# Minibinder design against an organic hydroperoxide resistance regulator

The target is an organic hydroperoxide resistance transcriptional regulator from Bacteroidota, possibly just one domain of the protein.

Target sequence: MKDTLELDNQFCFPIYALSKKIINMYRLYLDPLDITYPQYLVLMVLWKEQQQTVGQLGEKLFLDSGTLTPLLKRMEQKEMVVRSRNIEDERIVVISLTCNLP

The binding site is a largely helical surface, rich in aliphatic and aromatic side chains. The binder is a 94-residue helical miniprotein.

Starting binder: GIAKEIEKEFLKILKEAKEKGLSDEEIKNLLKKVVDEKLEKPEAEFLNNIIDAVFEYFPFSGSESNYKFVYSLLKNFVEAAVDGPLAFVIKKAQ

This is the structural model for those sequences.
């Protein structure tokens, strides 16, 4: 195995490397379904909690709205989620799963 | 359920391995045997690869290795692959 002693001696690098390897392994299962890893994370949250605001998703996934909004638009175009506006505050967008999950 | 059975066996193996000084290869083989015996092939293959990846970056024989930390990582993946949305994704990818 080849790694640098400096990097191996830091706890953060092994965590980073493991996470990258695991995310890459997920592609074996996500790619046939045409799902990206960030899209999978959104699905995972909605699987557990059926409705989330964009703000709630951002907090749980550590993503800002500039990243989330285009991601969610693509998921809506693929019929993975439904986006709707909150009745009492139309600036609040609520996200839920569709019946047509892959 | 089956996830808890696997988790119990994993914890037993990791505790015993710490006490007896088993090699990483011996530990991985024991963990994989539990997975292979209790799960269907797609989920077992995923978890076998997870076991390999975890031990690659957090060798159990290292002085800073803690069986509780390794157990916590493996437990979470077992739950995801058996009872979580990843189980659904794994089955659909077949």
């Amino acid at each position: 195995m080849k790694d640098t002693l400096e990097l191996d001696n830091q706890f953060c690098f092994p965590i980073y490397a493991l996470s990258k390897k695991i995310i890459n392994m997920y592609r074996l299962y996500l790619d046939p379904l045409d799902i990206t890893y960030p899209q999978y994370l959104v699905l995972m949250v909605l699987w557990k909690e059926q409705q989330q605001t964009v703000g709630q998703l951002g907090e749980k996934l550590f993503l800002d709205s500039g990243t989330l909004t285009p991601l969610l638009k693509r998921m809506e175009q693929k019929e993975m989620v439904v986006r709707s506006r909150n009745i009492e505050d139309e600036r609040i967008v609520v996200i839920s799963l569709t019946c047509n999950l892959p | 359920g089956i996830a808890k059975e696997i988790e119990k066996e994993f914890l037993k193996i990791l505790k015993e391995a710490k006490e007896k000084g088993l090699s990483d290869e011996e530990i991985k083989n024991l963990l994989k045997k539990v997975v292979d015996e209790k799960l269907e092939k797609p989920e077992a293959e995923f978890l076998n690869n997870i076991i390999d990846a975890v031990f690659e970056y957090f060798p159990f024989s290292g002085s800073e290795s803690n069986y509780k930390f390794v157990y916590s990582l493996l437990k979470n993946f077992v739950e995801a692959a058996v009872d979580g949305p990843l189980a659904f994704v794994i089955k659909k990818a077949q």

Initially, binder helix 3 and the loop after it cover target residues from Pro14 to Tyr29, while helix 5 reaches from Tyr26 to Trp47 and touches Pro102. No binder here has been made or tested, and all structures and binding effects are predictions.

Mutations are always in the binder. Each mutant is built on the best design so far and compared with it, and its mutations carry forward only where stated.

## p.Ala93Ser

The p.Ala93Ser mutant is predicted to bind more tightly than the starting design. Residue 93, in helix 5, rests against target Tyr29 before and after. Serine stays small and adds a hydroxyl, which may suit a partly exposed spot, but the contacts do not explain the gain. Ser93 is kept.

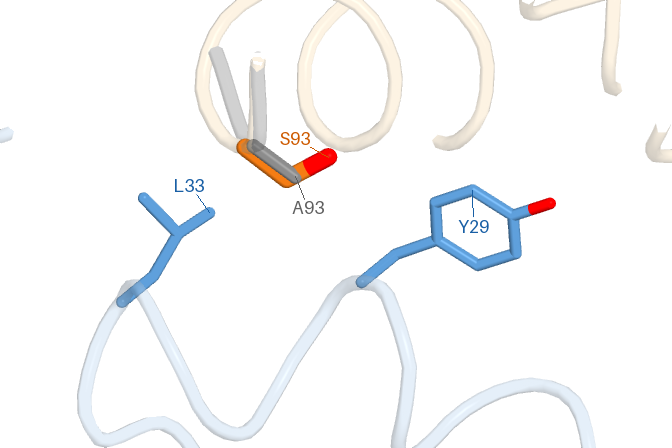
p.Ala93Ser with target Tyr29 and Leu33, showing the old side chain in gray, the new in orange and the target in blue. Throughout, dashed lines are the polar contacts of just the one model drawn; the text goes by what most predictions agree on, which may be fewer bonds.

## p.Gly84Tyr and p.Leu86Trp

Assuming the binder acquires p.Gly84Tyr and p.Leu86Trp, the complex should be less stable. Loop residue 84 now packs against target Trp47, and Trp86 adds target Tyr29 and Leu30 to leucine's partners, Tyr26 and Tyr40. However, binder Pro85, Phe88 and Val89 lose target Met44, Trp47 and Leu30, respectively. The extra bulk may unseat helix 5.

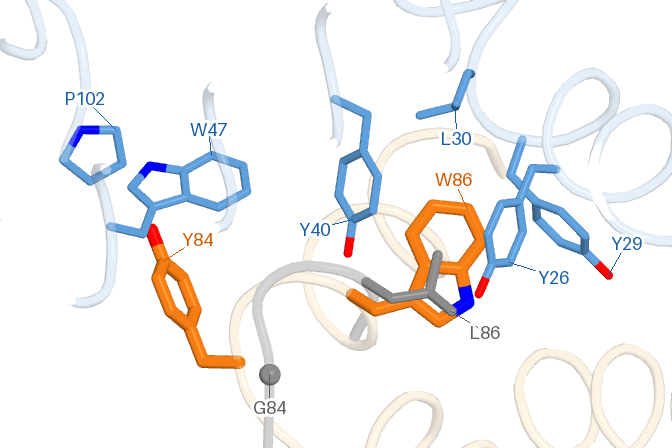
p.Gly84Tyr and p.Leu86Trp with target Tyr26, Tyr29, Tyr40 and Trp47.

## p.Ile90Tyr and p.Lys92Val

If p.Ile90Tyr and p.Lys92Val are made, binding is likely to be much poorer. Ile90 lies against target Tyr29 and Lys92 against target Leu33, whereas their replacements only graze the target. Binder Val89 and Ser93 also leave Tyr29, suggesting that helix 5 shifts off this ring.

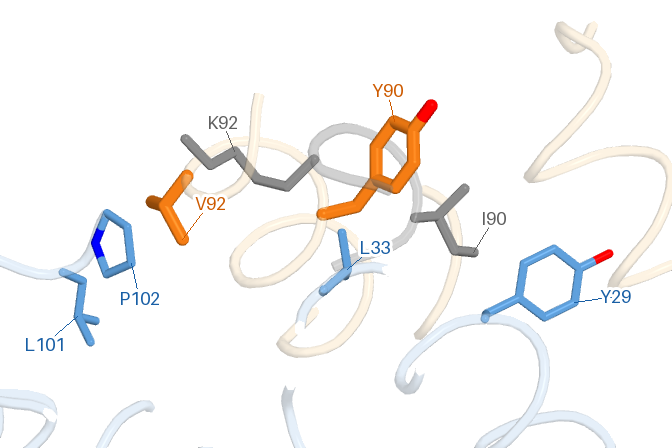
p.Ile90Tyr and p.Lys92Val with target Tyr29, Leu33, Leu101 and Pro102.

## p.Phe88Tyr and p.Val89Leu

With p.Phe88Tyr and p.Val89Leu, predicted binding is about equivalent to that of the best design so far. Either ring at 88 packs against target Trp47. Leu89 retains target Leu33 and Tyr40 but gives up valine's contacts with Tyr29 and Leu30. Preserving the aromatic and aliphatic character may be enough.

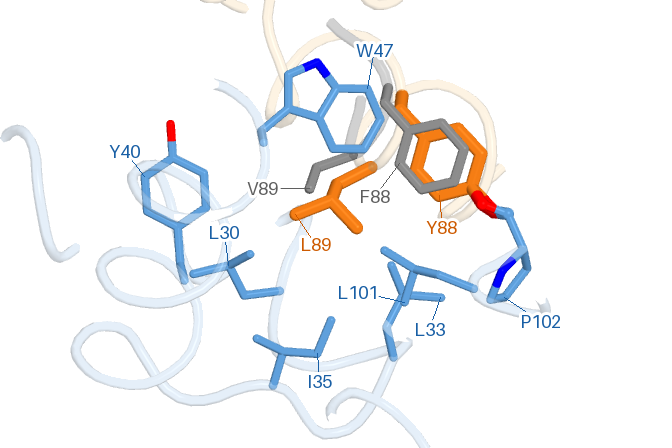
p.Phe88Tyr and p.Val89Leu with target Leu33, Tyr40 and Trp47.

## p.Leu30Glu

Following p.Leu30Glu, the modelled complex is about equally stable. Binder residue 30 sits in helix 2 and makes no lasting target contact in either form, which probably explains why a charge is tolerated.

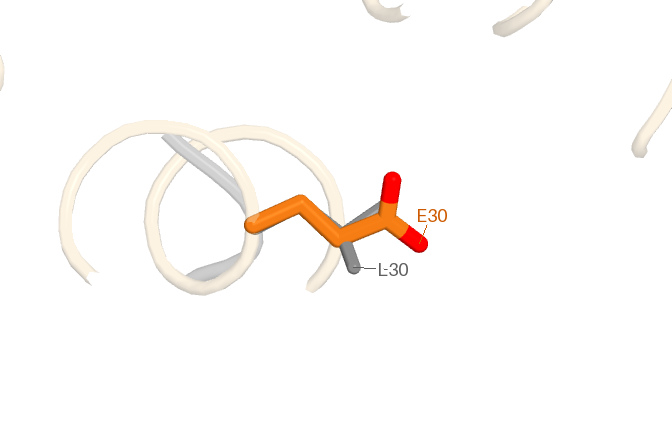
p.Leu30Glu, with no target residue near enough to draw.

## p.Phe46Tyr, p.Ile50Gln, p.Phe58Tyr and p.Pro85Ser

Predicted binding goes down sharply with p.Phe46Tyr, p.Ile50Gln, p.Phe58Tyr and p.Pro85Ser. The original residues cover hydrophobic target patches: Phe46 on Tyr26 and Tyr29, Ile50 on Ile22 and Met25, Phe58 around Ile15, and Pro85 on Met44 and Trp47. Each replacement is more polar and probably costlier to bury, but the mutant cannot be placed reliably, so its contacts are unknown.

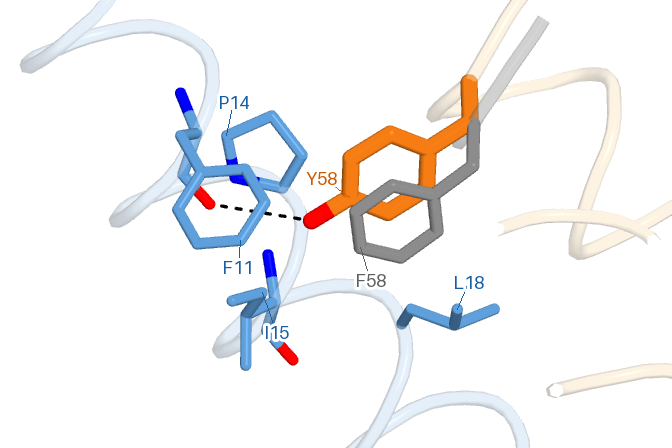
p.Phe58Tyr with target Phe11, Pro14, Ile15 and Leu18.

## p.Glu56Tyr and p.Tyr57Arg

The p.Glu56Tyr, p.Tyr57Arg mutant should bind less tightly. Both helix 3 positions lose target Lys21: the Glu56 salt bridge disappears, and Arg57 retains only target Ala17 and Leu18. Removing an acid and adding a positive charge beside a lysine is a plausible cause.

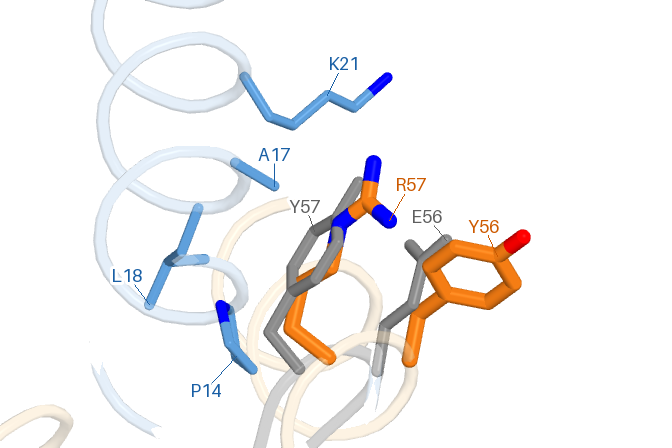
p.Glu56Tyr and p.Tyr57Arg with target Ala17, Leu18 and Lys21.

## p.Glu56Thr, p.Leu86Tyr, p.Phe88Leu and p.Gln94Asn

Given p.Glu56Thr, p.Leu86Tyr, p.Phe88Leu and p.Gln94Asn, the complex is expected to be far less stable. No trustworthy binding mode emerges. The mutant removes the acid facing target Lys21 and the ring on target Trp47, and enlarges the residue against target Tyr26 and Tyr40. Any of these could matter, while terminal Gln94 only brushes target Tyr29 to begin with.

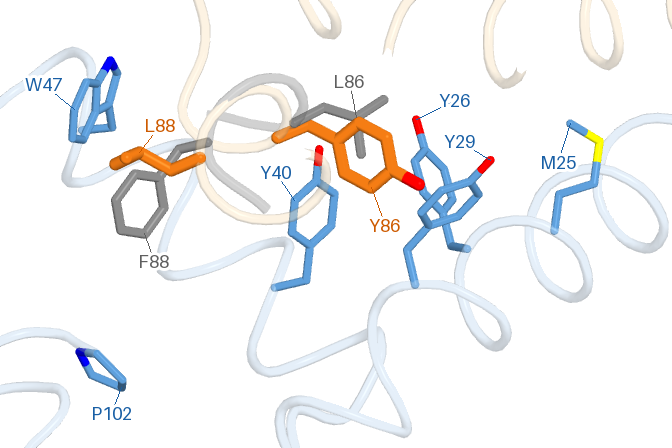
p.Leu86Tyr and p.Phe88Leu with target Tyr26, Tyr40 and Trp47.

## p.Phe88Met and p.Val89Thr

If p.Phe88Met and p.Val89Thr are introduced, binding is likely to be poorer. Met88 still meets target Trp47, though without a ring. Thr89 keeps target Tyr29 but loses Leu30, Leu33 and Tyr40. Threonine resembles valine in shape, so its hydroxyl may be unwelcome in this hydrophobic patch.

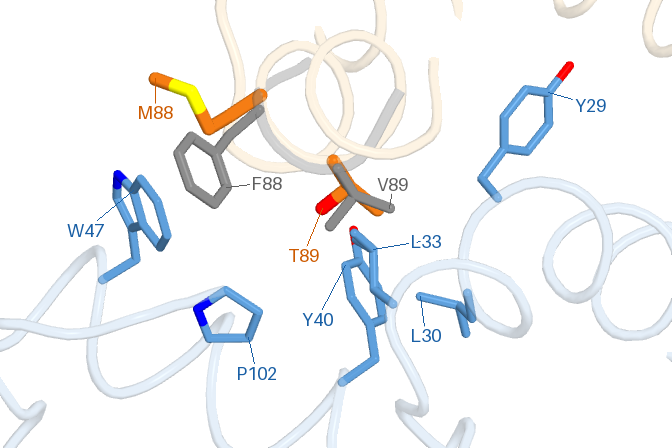
p.Phe88Met and p.Val89Thr with target Tyr29, Leu30, Leu33, Tyr40 and Trp47.

## p.Phe46Leu, p.Ala53Leu, p.Tyr57Leu and p.Phe77Val

Against the best design so far, p.Phe46Leu, p.Ala53Leu, p.Tyr57Leu and p.Phe77Val give much weaker predicted binding. Trading rings for smaller side chains costs residue 46 target Tyr26, residue 57 target Lys21, and helix 4 residue 77 target Ile22. Leu53 gains target Leu18 and Met25, but the Glu56 salt bridge breaks. Hydrophobicity without the matching shape appears insufficient.

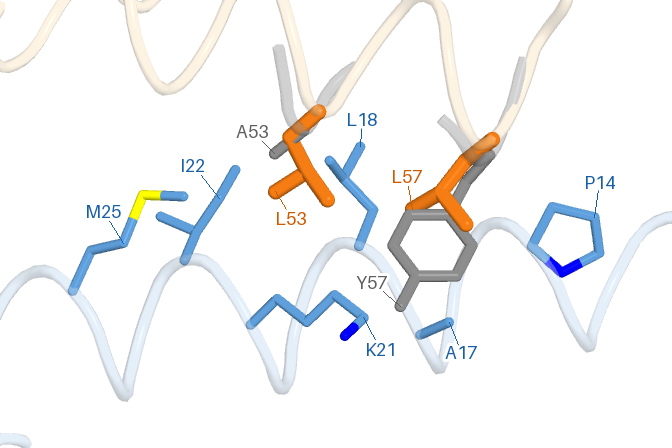
p.Ala53Leu and p.Tyr57Leu with target Ala17, Leu18, Lys21 and Met25.

## p.Asn49Asp, p.Tyr57Arg, p.Gly84Pro and p.Phe88Ser

Following p.Asn49Asp, p.Tyr57Arg, p.Gly84Pro and p.Phe88Ser, the computed complex is far less stable. The mutant's position on the target is uncertain. It charges the residue that lay on target Met25, removes rings from target Leu18 and Trp47, and probably stiffens the loop before helix 5. These effects cannot be separated.

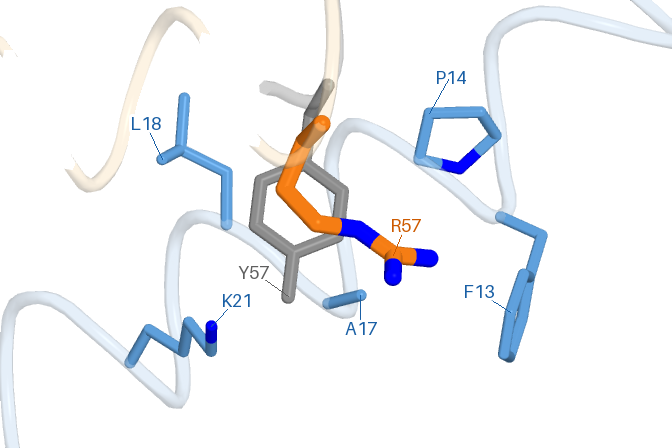
p.Tyr57Arg with target Pro14, Ala17, Leu18 and Lys21.

## p.Phe88Tyr

With p.Phe88Tyr alone, predicted binding stays about where it is. The ring remains on target Trp47, and tyrosine adds packing with target Leu101 and hydrogen bonds to the Leu101 and Pro102 backbone. Those bonds may merely replace ones to water.

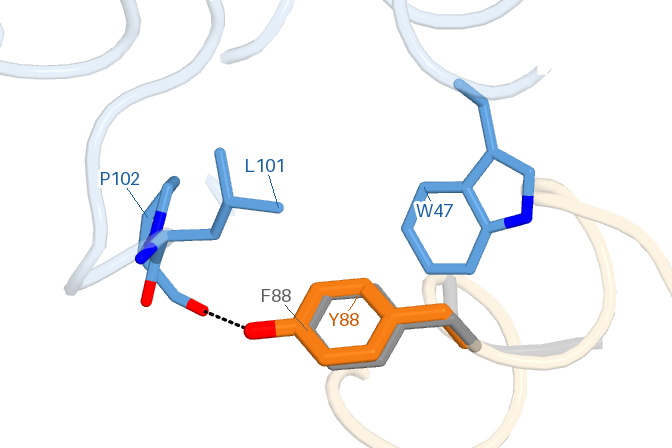
p.Phe88Tyr with target Trp47, Leu101 and Pro102.

## p.Leu30Glu, p.Tyr71Leu, p.Phe88Tyr and p.Val89Leu

The mutant combining p.Leu30Glu, p.Tyr71Leu, p.Phe88Tyr and p.Val89Leu should bind more tightly. Tyr88 again bonds to the target backbone, and Leu89 exchanges target Tyr29 and Leu30 for Ile35 while keeping Leu33 and Tyr40. Binder residues 30 and 71 make no stable target contact. Only p.Tyr71Leu, in helix 4, is new, and the others were neutral earlier, but it is never tried alone and the gain may need the combination. All four are kept.

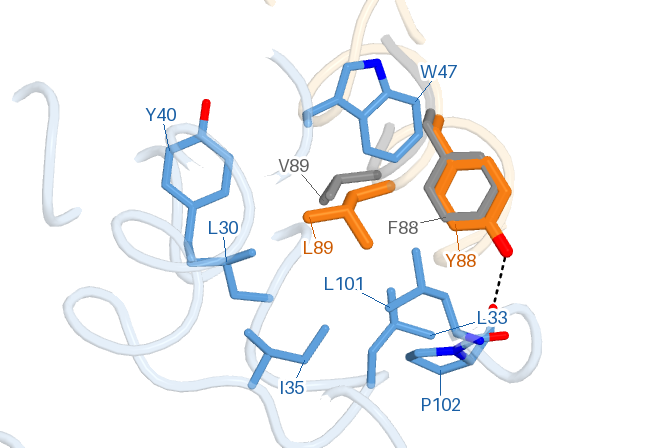
p.Phe88Tyr and p.Val89Leu with target Leu33, Ile35, Tyr40, Trp47 and Pro102.

## p.Ile50Phe and p.Pro85Ala

Assuming the binder takes on p.Ile50Phe and p.Pro85Ala, the complex should be much less stable. Phe50 holds target Ile22 but loses Met25. Ala85 holds target Trp47 but loses Tyr40 and Met44. Both remain nonpolar, which points to poorer fit at one or both positions.

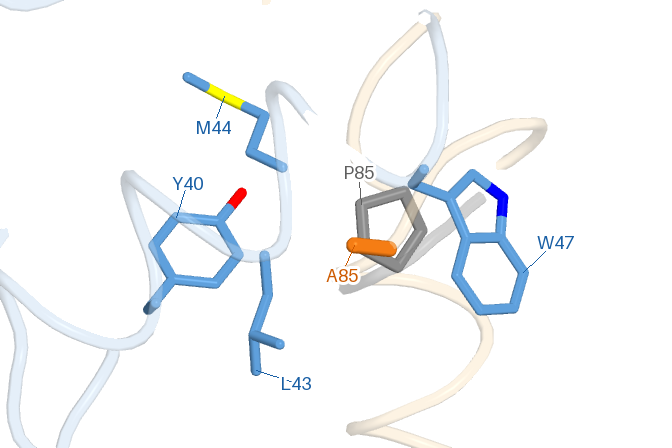
p.Pro85Ala with target Tyr40, Met44 and Trp47.

## p.Glu56Tyr, p.Phe58Tyr, p.Leu73Phe and p.Pro85Ile

If p.Glu56Tyr, p.Phe58Tyr, p.Leu73Phe and p.Pro85Ile are made, binding is likely to be far poorer. Tyr58 swaps packing against target Ile15 for a backbone hydrogen bond, Phe73 in helix 4 settles against target Leu18 and Ile22, and Ile85 adds target Leu43. Yet the salt bridge to target Lys21 vanishes and binder Leu89 leaves target Ile35. These losses, or losing proline's rigidity, may outweigh the additions.

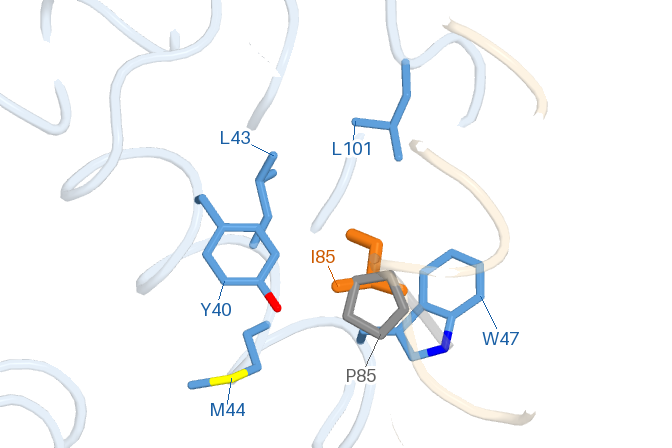
p.Pro85Ile with target Tyr40, Leu43, Met44 and Trp47.

## p.Phe46Met, p.Asn49Gly, p.Leu73Tyr and p.Ser93Ala

For p.Phe46Met, p.Asn49Gly, p.Leu73Tyr and p.Ser93Ala together, the prediction is much weaker binding. Met46 gains target Met25 as Gly49 nearly leaves it, and Tyr73 packs against target Leu18. Ala93 undoes the earlier gain and loses target Pro32 and Leu33, contacts that serine now makes. Binder Leu86 loses target Tyr40, and Leu89 slips from target Leu33 and Ile35 toward Leu30. Glycine may also destabilize helix 3.

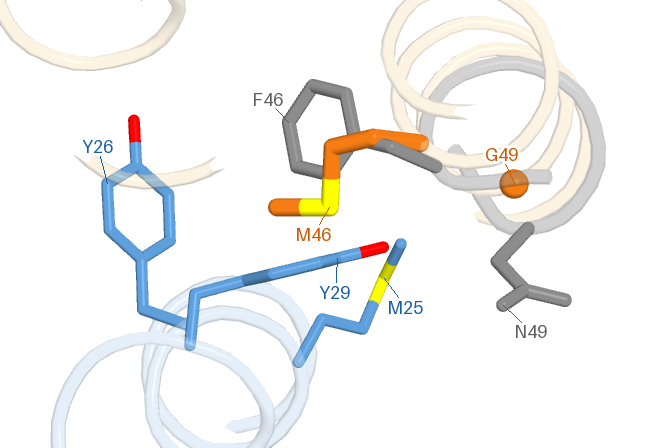
p.Phe46Met and p.Asn49Gly with target Met25, Tyr26 and Tyr29.

## p.Glu40Lys and p.Glu43His

Following p.Glu40Lys and p.Glu43His, the complex is predicted to be more stable. Binder residues 40, in a loop, and 43, in helix 3, have no persistent target contact before or after, so contacts offer no explanation. Removing negative charge might act through the fold or long-range electrostatics. Both are kept.

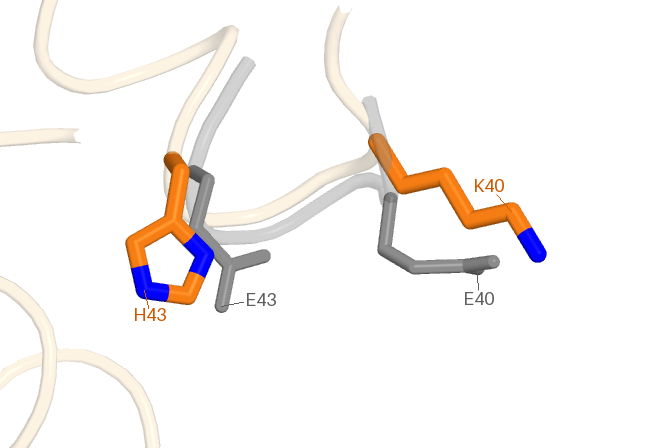
p.Glu40Lys and p.Glu43His, with no target residue near enough to draw.

## The resulting design

The best design overall carries p.Leu30Glu, p.Glu40Lys, p.Glu43His, p.Tyr71Leu, p.Phe88Tyr, p.Val89Leu and p.Ala93Ser. Its interface is modelled with confidence, and its predicted binding is far better than the starting design's.

Final binder: GIAKEIEKEFLKILKEAKEKGLSDEEIKNELKKVVDEKLKKPHAEFLNNIIDAVFEYFPFSGSESNYKFVLSLLKNFVEAAVDGPLAYLIKKSQ

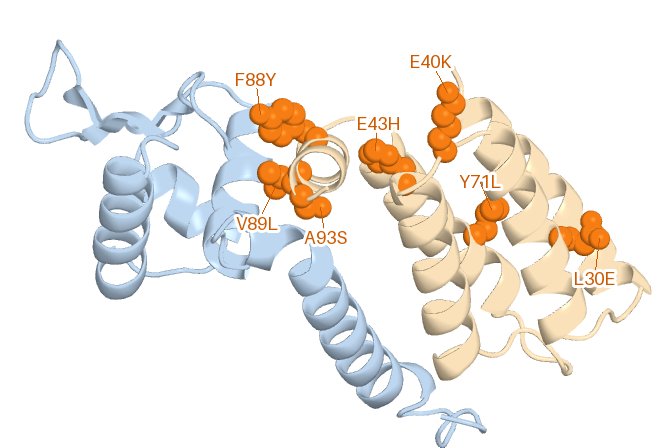
The final complex, with the target pale blue, the binder pale orange and side chains that differ from the start as orange spheres.

## What the target wants

The predictions favor closely fitted hydrophobic packing, although most positions were changed only in groups. In and around helix 3, this means aromatic binder residues at 46, 57, 58 and 77, over target Tyr26, Ala17, Ile15 and Ile22, respectively. Binder Ile50 covers target Met25, while small Ala53 and acidic Glu56 face target Lys21.

In helix 5, they favor Pro85 and either phenylalanine or tyrosine at 88 against target Trp47. Aliphatic residues at 86, 89 and 90 cover target Tyr26, Tyr29, Leu33 and Tyr40. Binder Lys92 reaches the target Pro102 backbone, and serine is preferred to alanine at 93.

The predictions argue against polar replacements in the hydrophobic patches, extra bulk around binder positions 84 to 86, stripping out the aromatic rings and giving up the salt bridge. New contacts alone do not ensure better predicted binding, and positions outside the interface are also worth varying.